User: Which surface does this nanobody cover on its target, a helix-turn-helix domain-containing protein from Catenibacterium?

Target: MKDEYYKVVGTFFKEKRAVKGVSVNDSAVAVDHAKTWYYDVETGRCRIFLKDTIALCKYFNTDLNELQEYLNNHYYNKK

Starting nanobody: QVQLVESGGGLVQAGGSLRLSCAASGSTFSFSAMGWYRQAPGKQREVVATSTRYGTTNYADSVKGRFTISRDNDKNTVDLQMNNLKPEDTADYYCRANLEYEDGDLLSYWGQGTQVTVSS

A model of the two together, with the target as the first chain:
Amino acid sequence: MKDEYYKVVGTFFKEKRAVKGVSVNDSAVAVDHAKTWYYDVETGRCRIFLKDTIALCKYFNTDLNELQEYLNNHYYNKK
Amino acid sequence: QVQLVESGGGLVQAGGSLRLSCAASGSTFSFSAMGWYRQAPGKQREVVATSTRYGTTNYADSVKGRFTISRDNDKNTVDLQMNNLKPEDTADYYCRANLEYEDGDLLSYWGQGTQVTVSS
């Protein structure tokens, strides 16, 4: 996977999942997707759609503003 | 086998402080997360605070600014400093440690619980 943007997005959700204390499968089921899809999201193999991004944000009790801040710090302004 | 050993619970007056401690024995694994949960009589178990192996922390809204979670990865311990305690903080407090497999499955270890009672 060469797209660092989606790797950073995936890492954001991996951290939210770790905090929530749920499995990959739990997270996939919560947004009506297969386990393998969610794993691909977390590893950056999936170019996640907006609908699913919003659903995951709701599931993890976060929002697009937090995701954007994360991207600013880990993708756009990486040092 | 991994065992979580909790300590620090007890009876305290409102406005007081307690420090809960939890040590994971019997393992050198790096847990993906360690945290504290609580269950009050007649209520569902809820997350209080979580600390990930990368230093990310999260708190329930009801305890933000009053509780502080800290984690020592070398000792596999997690502590919860509870300040300005309120009667609504009365609950059984449980330590949880999560081990994540490469396929994303979790194995959770739980402590036996320690009772915190906050009198008015």

Expert: It covers a helical stretch including target E15, R17, A18 and V19, the adjoining G21–S23 loop, and V24 and K35 beyond. Numbering runs sequentially along each chain, and all swaps are in the nanobody. Every structure and outcome here is a model's prediction, with no experiment behind it.

User: What happens with A33P and D105L? A33 grazes target A18, and D105 forms a salt bridge with target K35.

Expert: Predicted binding is much weaker, with no reliable pose. Proline may distort CDR1, and leucine cannot pair with lysine, but their effects are inseparable.

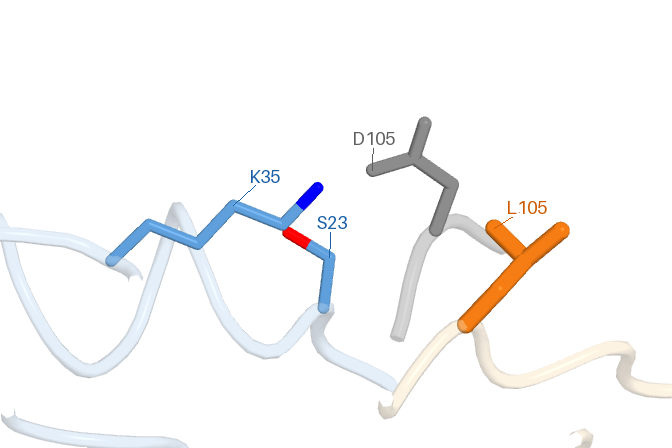
D105L near target S23 and K35, with the old side chain gray, the new one orange and target residues blue. Here and below, any dashes link polar atoms that lie close in one sampled model; the discussion ignores those that don't recur across predictions.

User: How about T52P, T56S and G104L? Both threonines touch target V19, T52 also meets A18, and G104 hydrogen-bonds to target V24, backbone to backbone.

Expert: This variant is far less likely to bind, by the model, and has no convincing placement. Proline or leucine may disturb the loop shapes those contacts require.

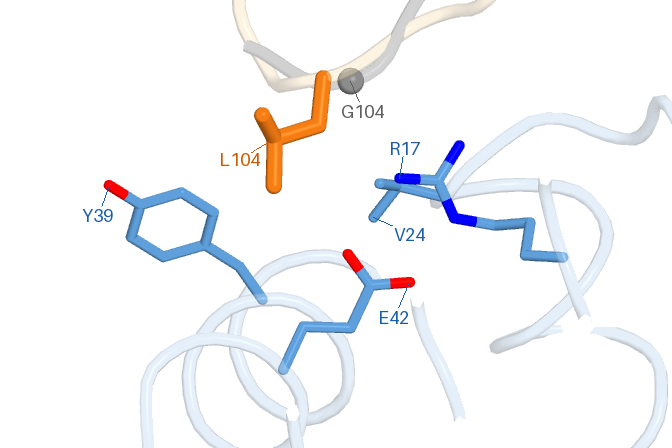
G104L with target R17, V24, Y39 and E42.

User: And R96F with L106R? R96 hydrogen-bonds to the backbone of target G21, while L106 lies against G21, V22 and S23.

Expert: The pair is computed to be very unfavorable, leaving the pose uncertain. Phenylalanine cannot supply that hydrogen bond, and a long cation may fit the loop poorly.

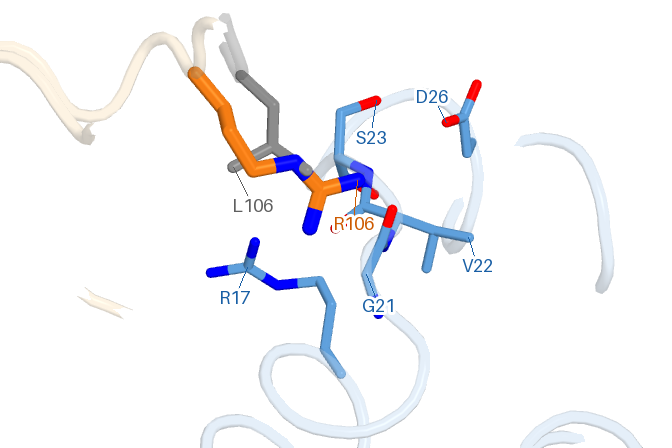
L106R, overlaid on the earlier design's pose, with target R17, G21, V22, S23 and D26.

User: What do Y54W and E100D do? Y54 rests on target E15, and E100 pairs with target R17.

Expert: Predicted binding is about the same, so the starting design stays. W54 touches target K14 and E15, and D100 keeps the R17 salt bridge. A new backbone bond to target N25 may offset lost salt bridges to K35.

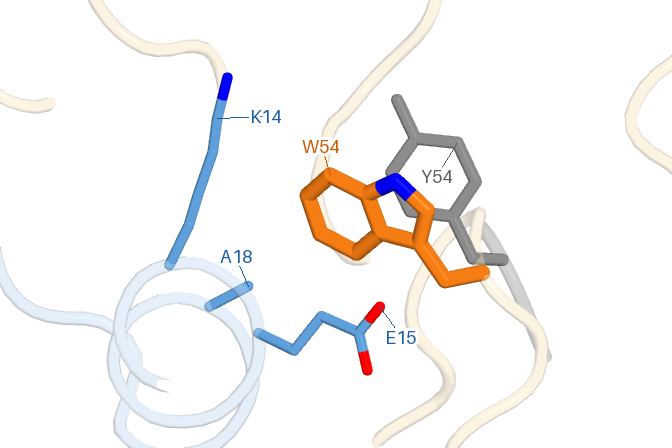
Y54W with target K14, E15 and A18.

User: What about Y54G and T56M, where the old residues touch target E15 and V19, respectively?

Expert: Predicted binding is much stronger, making this the current lead. The G54 backbone hydrogen-bonds to target E15, while M56 spreads across E15, K16, V19 and Y70. That broad packing probably outweighs the lost bonds from R96 to target G21 and D103 to K35, though the swaps share the credit.

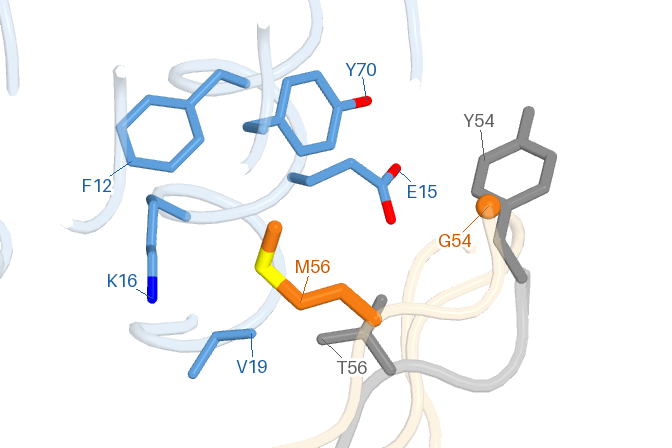
T56M and Y54G with target F12, E15, K16, V19 and Y70.

User: What follows from D105S and L106V? D105 now only brushes target S23 and K35, and L106 covers the G21–S23 loop.

Expert: They are expected to help, and both join the current lead. S105 and V106 touch the loop only lightly, while M56 also reaches target F12. Smaller CDR3 side chains may let CDR2 settle more closely.

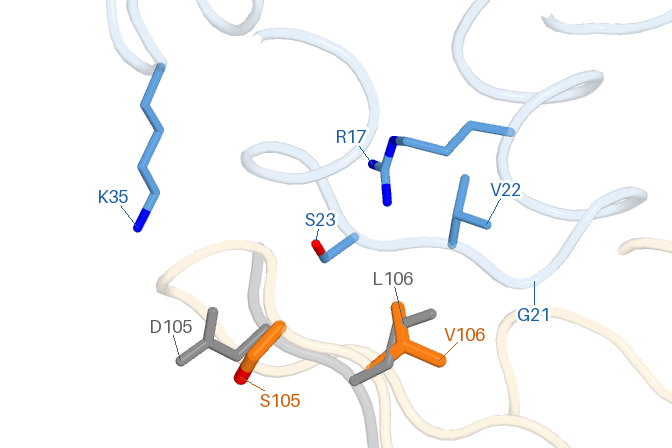
L106V and D105S with target R17, G21, V22, S23 and K35.

User: And T50S, T52V and N58Q? All three positions contact target V19, and T52 also touches A18 and hydrogen-bonds to E15.

Expert: The variant is predicted to destabilize the complex. Q58 bonds to target K16, but V52 lacks the hydroxyl to bond with E15. G54 also loses its E15 bond and M56 leaves V19, suggesting a poorer CDR2 fit.

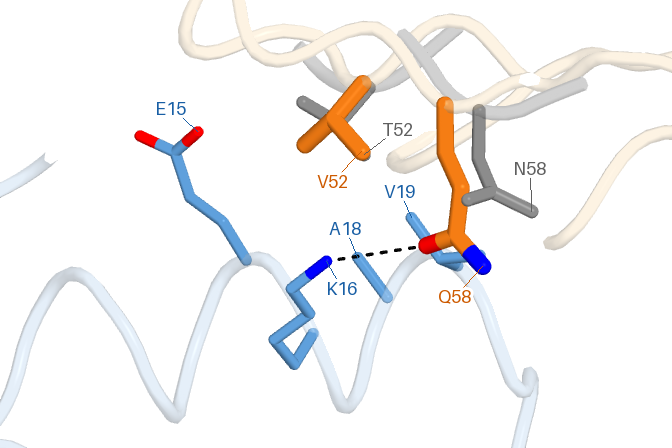
T52V and N58Q with target E15, K16, A18 and V19.

User: How do M56T and D103S fare? M56 spans target F12, E15, K16, V19 and Y70, and the D103 backbone bonds to target K35.

Expert: Predicted binding is weaker. S103 preserves the backbone bond, but T56 reaches only target E15. Its hydrogen bond there probably cannot replace methionine's wider packing.

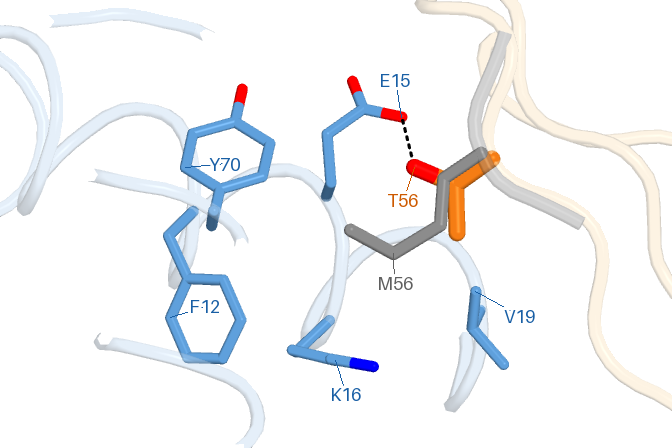
M56T with target F12, E15, K16, V19 and Y70.

User: What about N58E, Y101D and L107I? N58 sits against target V19, and the others make no lasting contact.

Expert: This variant is more likely to bind, by the model, and becomes the current lead. E58 keeps V19 and forms a salt bridge with target K16, despite the like charge of target E66 nearby. That bridge is a plausible reason, although D101 and I107, still without steady contacts, could act indirectly.

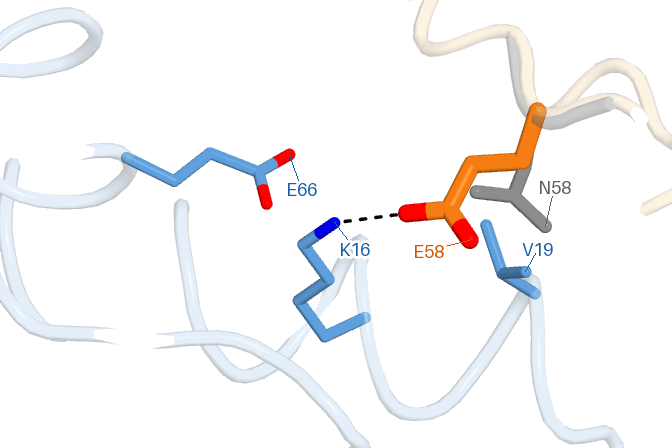
N58E with target K16, V19 and E66.

User: And T50N, G54D and V106P? The old residues meet target V19, E15 and G21, respectively.

Expert: They are expected to hurt badly. D54 puts a negative charge beside target E15, and T52 and M56 both lose V19. Repulsion may displace CDR2, even though N50 retains V19 and P106 covers the target loop.

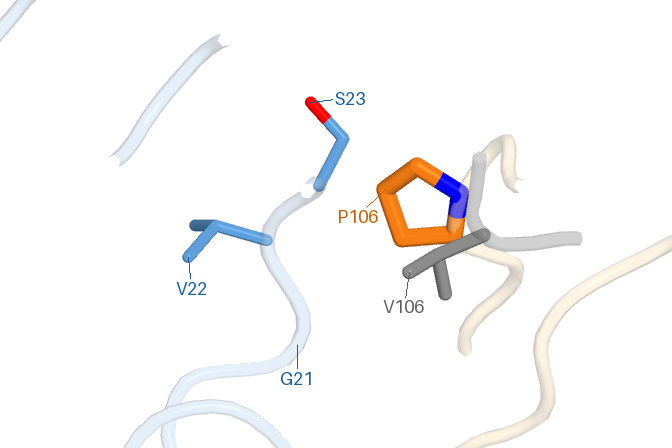
V106P with target G21, V22 and S23.

User: What does F29L do alongside M56T? F29 has no regular target contact, while M56 covers the patch from target F12 to Y70.

Expert: The combination is computed to be unfavorable. L29 makes no steady contact either, and T56 again reaches only target E15. Nanobody A33 and G54 lose their contacts too, so methionine may support its neighbors' positioning.

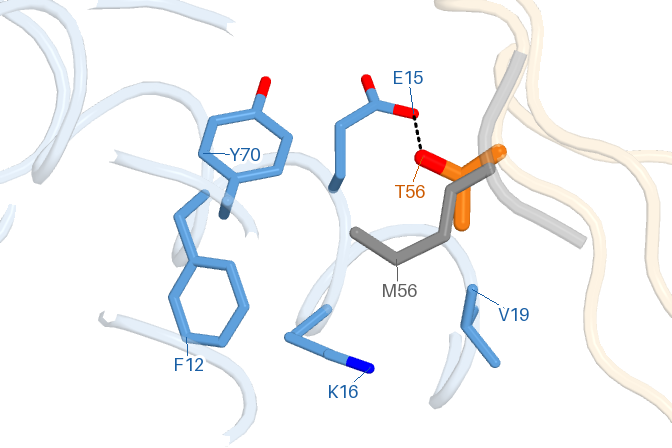
M56T with target F12, E15, K16, V19 and Y70.

User: How about T52M and E100Y? T52 engages target E15, A18 and V19, and E100 bridges to target R17.

Expert: Predicted binding is far weaker, and no dependable pose emerges. Methionine lacks threonine's hydroxyl and tyrosine lacks glutamate's charge, so either polar anchor could matter.

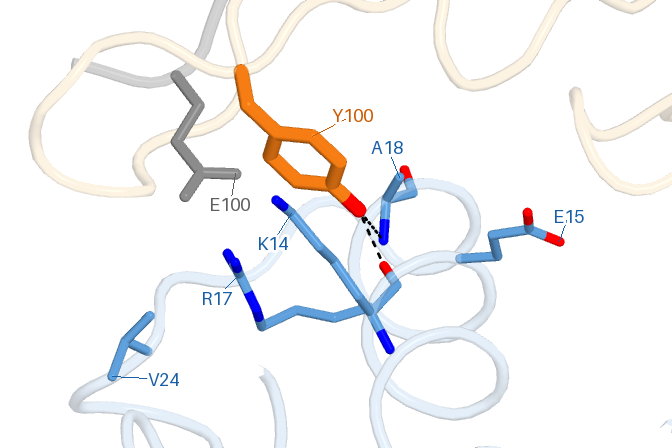
E100Y with target K14, E15, R17, A18 and V24.

User: And A33F with V106Y, replacing residues that touch target A18 and G21, respectively?

Expert: They are predicted to destabilize the complex greatly. F33 meets target V19, and Y106 contacts R17, A18, G21 and V22. However, T50 and T52 lose V19, and T52 loses A18. The rings seem to gain contacts by pushing CDR2 aside.

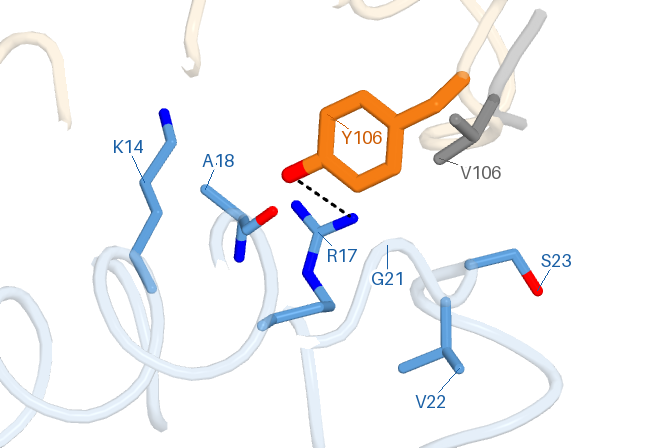
V106Y with target K14, R17, A18, G21, V22 and S23.

User: What about G54N, G55Y and G104R? G54 and G104 make backbone bonds to target E15 and V24, and G55 skims E15.

Expert: Binding is much less likely, by the model. N54 keeps its bond and Y55 still only skims E15. R104 lies against target V24 and Y39 but loses the backbone pairing. Replacing three glycines may also strain the loops.

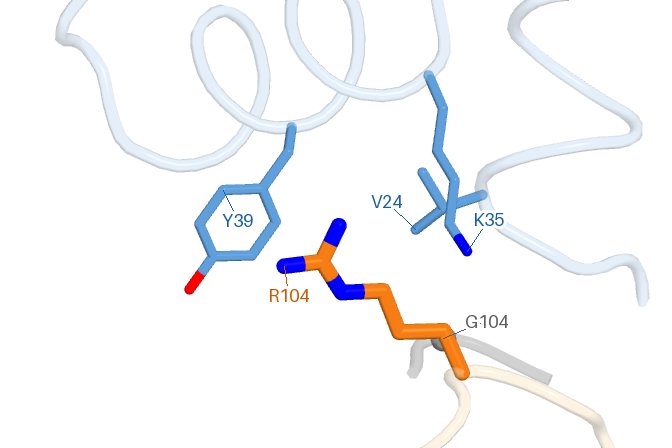
G104R with target V24, K35 and Y39.

User: How do M56E, E58F and N98S compare? M56 covers its five-residue patch, E58 pairs with target K16 and touches V19, and N98 grazes target A18 and G21.

Expert: The set is computed to be strongly unfavorable. E56 touches only target E15, F58 keeps only V19, and S98 has no steady contact. Losing both the nonpolar coverage and the salt bridge probably explains much of it.

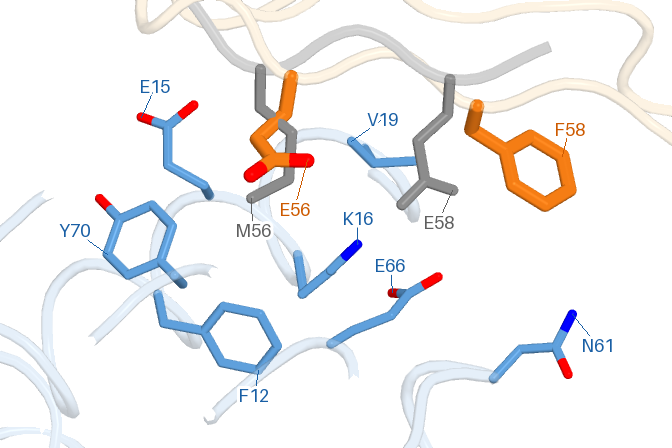
M56E and E58F with target F12, E15, K16, V19, N61, E66 and Y70.

User: And R53F with S105D? R53 has no persistent contact, and S105 brushes target S23.

Expert: Predicted binding is essentially unchanged, and the current lead stays. F53 makes no steady contact, and D105 merely brushes S23, so both positions appear peripheral.

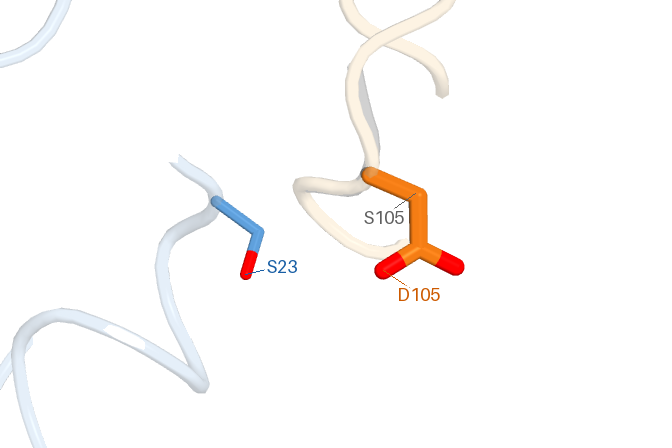
S105D with target S23.

User: What happens with G104R and V106T? G104 pairs with the backbone of target V24, and V106 rests on target G21.

Expert: They are expected to hurt. T106 hydrogen-bonds to the G21 backbone, but R104 loses the V24 pairing and nanobody D103 loses its backbone bond to target K35. Glycine probably permits a loop shape that arginine disfavors.

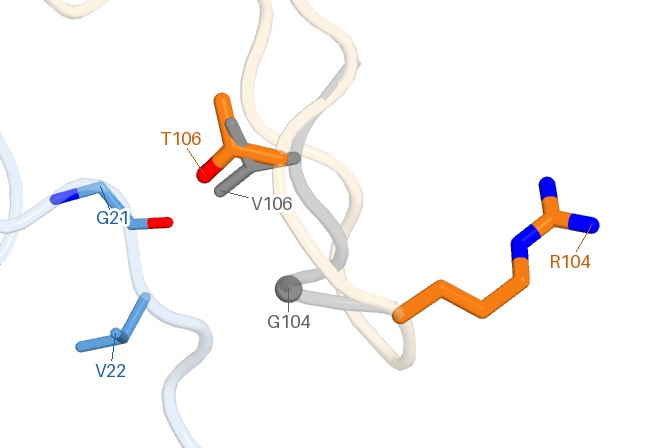
G104R and V106T with target G21 and V22, the old binder overlaid on the new pose.

User: What about R53F, M56T and E102P? Only M56 makes steady contacts, with target F12, E15, K16, V19 and Y70.

Expert: Predicted binding is weaker. F53 and P102 have no lasting contacts, and T56 bonds to target E15 but gives up the rest. M56T fares worse with three different sets of companions, which points to methionine's reach.

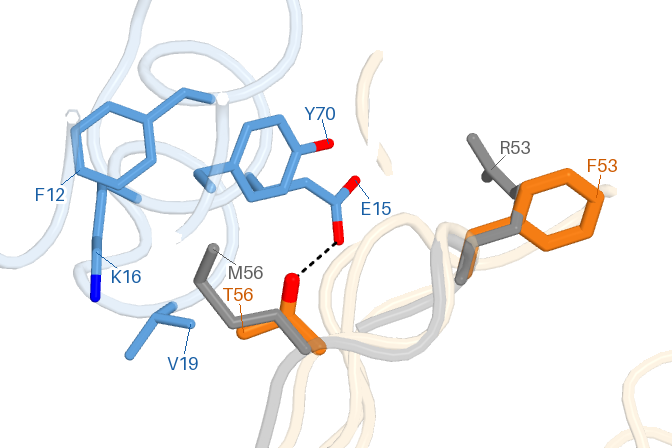
M56T and R53F with target F12, E15, K16, V19 and Y70.

User: Which design comes out best overall?

Expert: The one carrying Y54G, T56M, N58E, Y101D, D105S, L106V and L107I. Its predicted binding is much stronger than the starting design's, with a confidently modelled interface.

Final nanobody: QVQLVESGGGLVQAGGSLRLSCAASGSTFSFSAMGWYRQAPGKQREVVATSTRGGMTEYADSVKGRFTISRDNDKNTVDLQMNNLKPEDTADYYCRANLEDEDGSVISYWGQGTQVTVSS

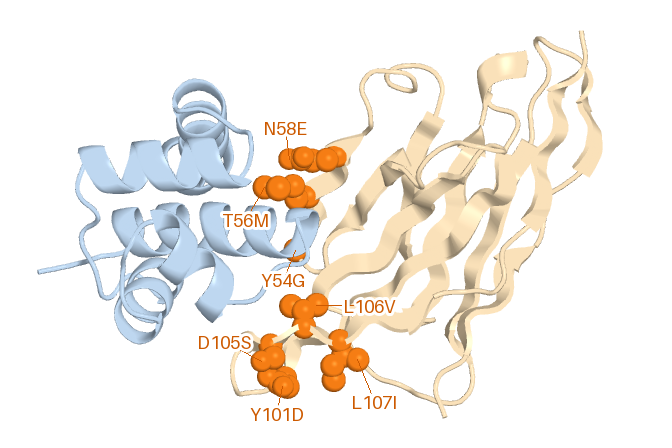
The whole final complex, with the target pale blue, the nanobody pale orange and side chains that differ from the start as orange spheres.

User: So what does this target want from a binder?

Expert: The predictions favor close CDR2 packing around target A18 and V19, with threonines at nanobody positions 50 and 52 and a small alanine at 33. They favor a long, flexible, nonpolar side chain at 56, reaching target F12 and Y70, beside a glycine at 54 whose backbone bonds to E15. Acidic residues at 58 and 100 complement target K16 and R17. In CDR3, D103 holds target K35, glycine at 104 pairs with the V24 backbone, and a compact valine at 106 rests on G21. Positions 53 and 105 look more tolerant.

Because the swaps come in groups, individual preferences remain inferences. The predictions argue against shortening M56, placing an acid beside target E15, crowding positions 33 and 106 with aromatic rings, or replacing G104 with a bulky residue.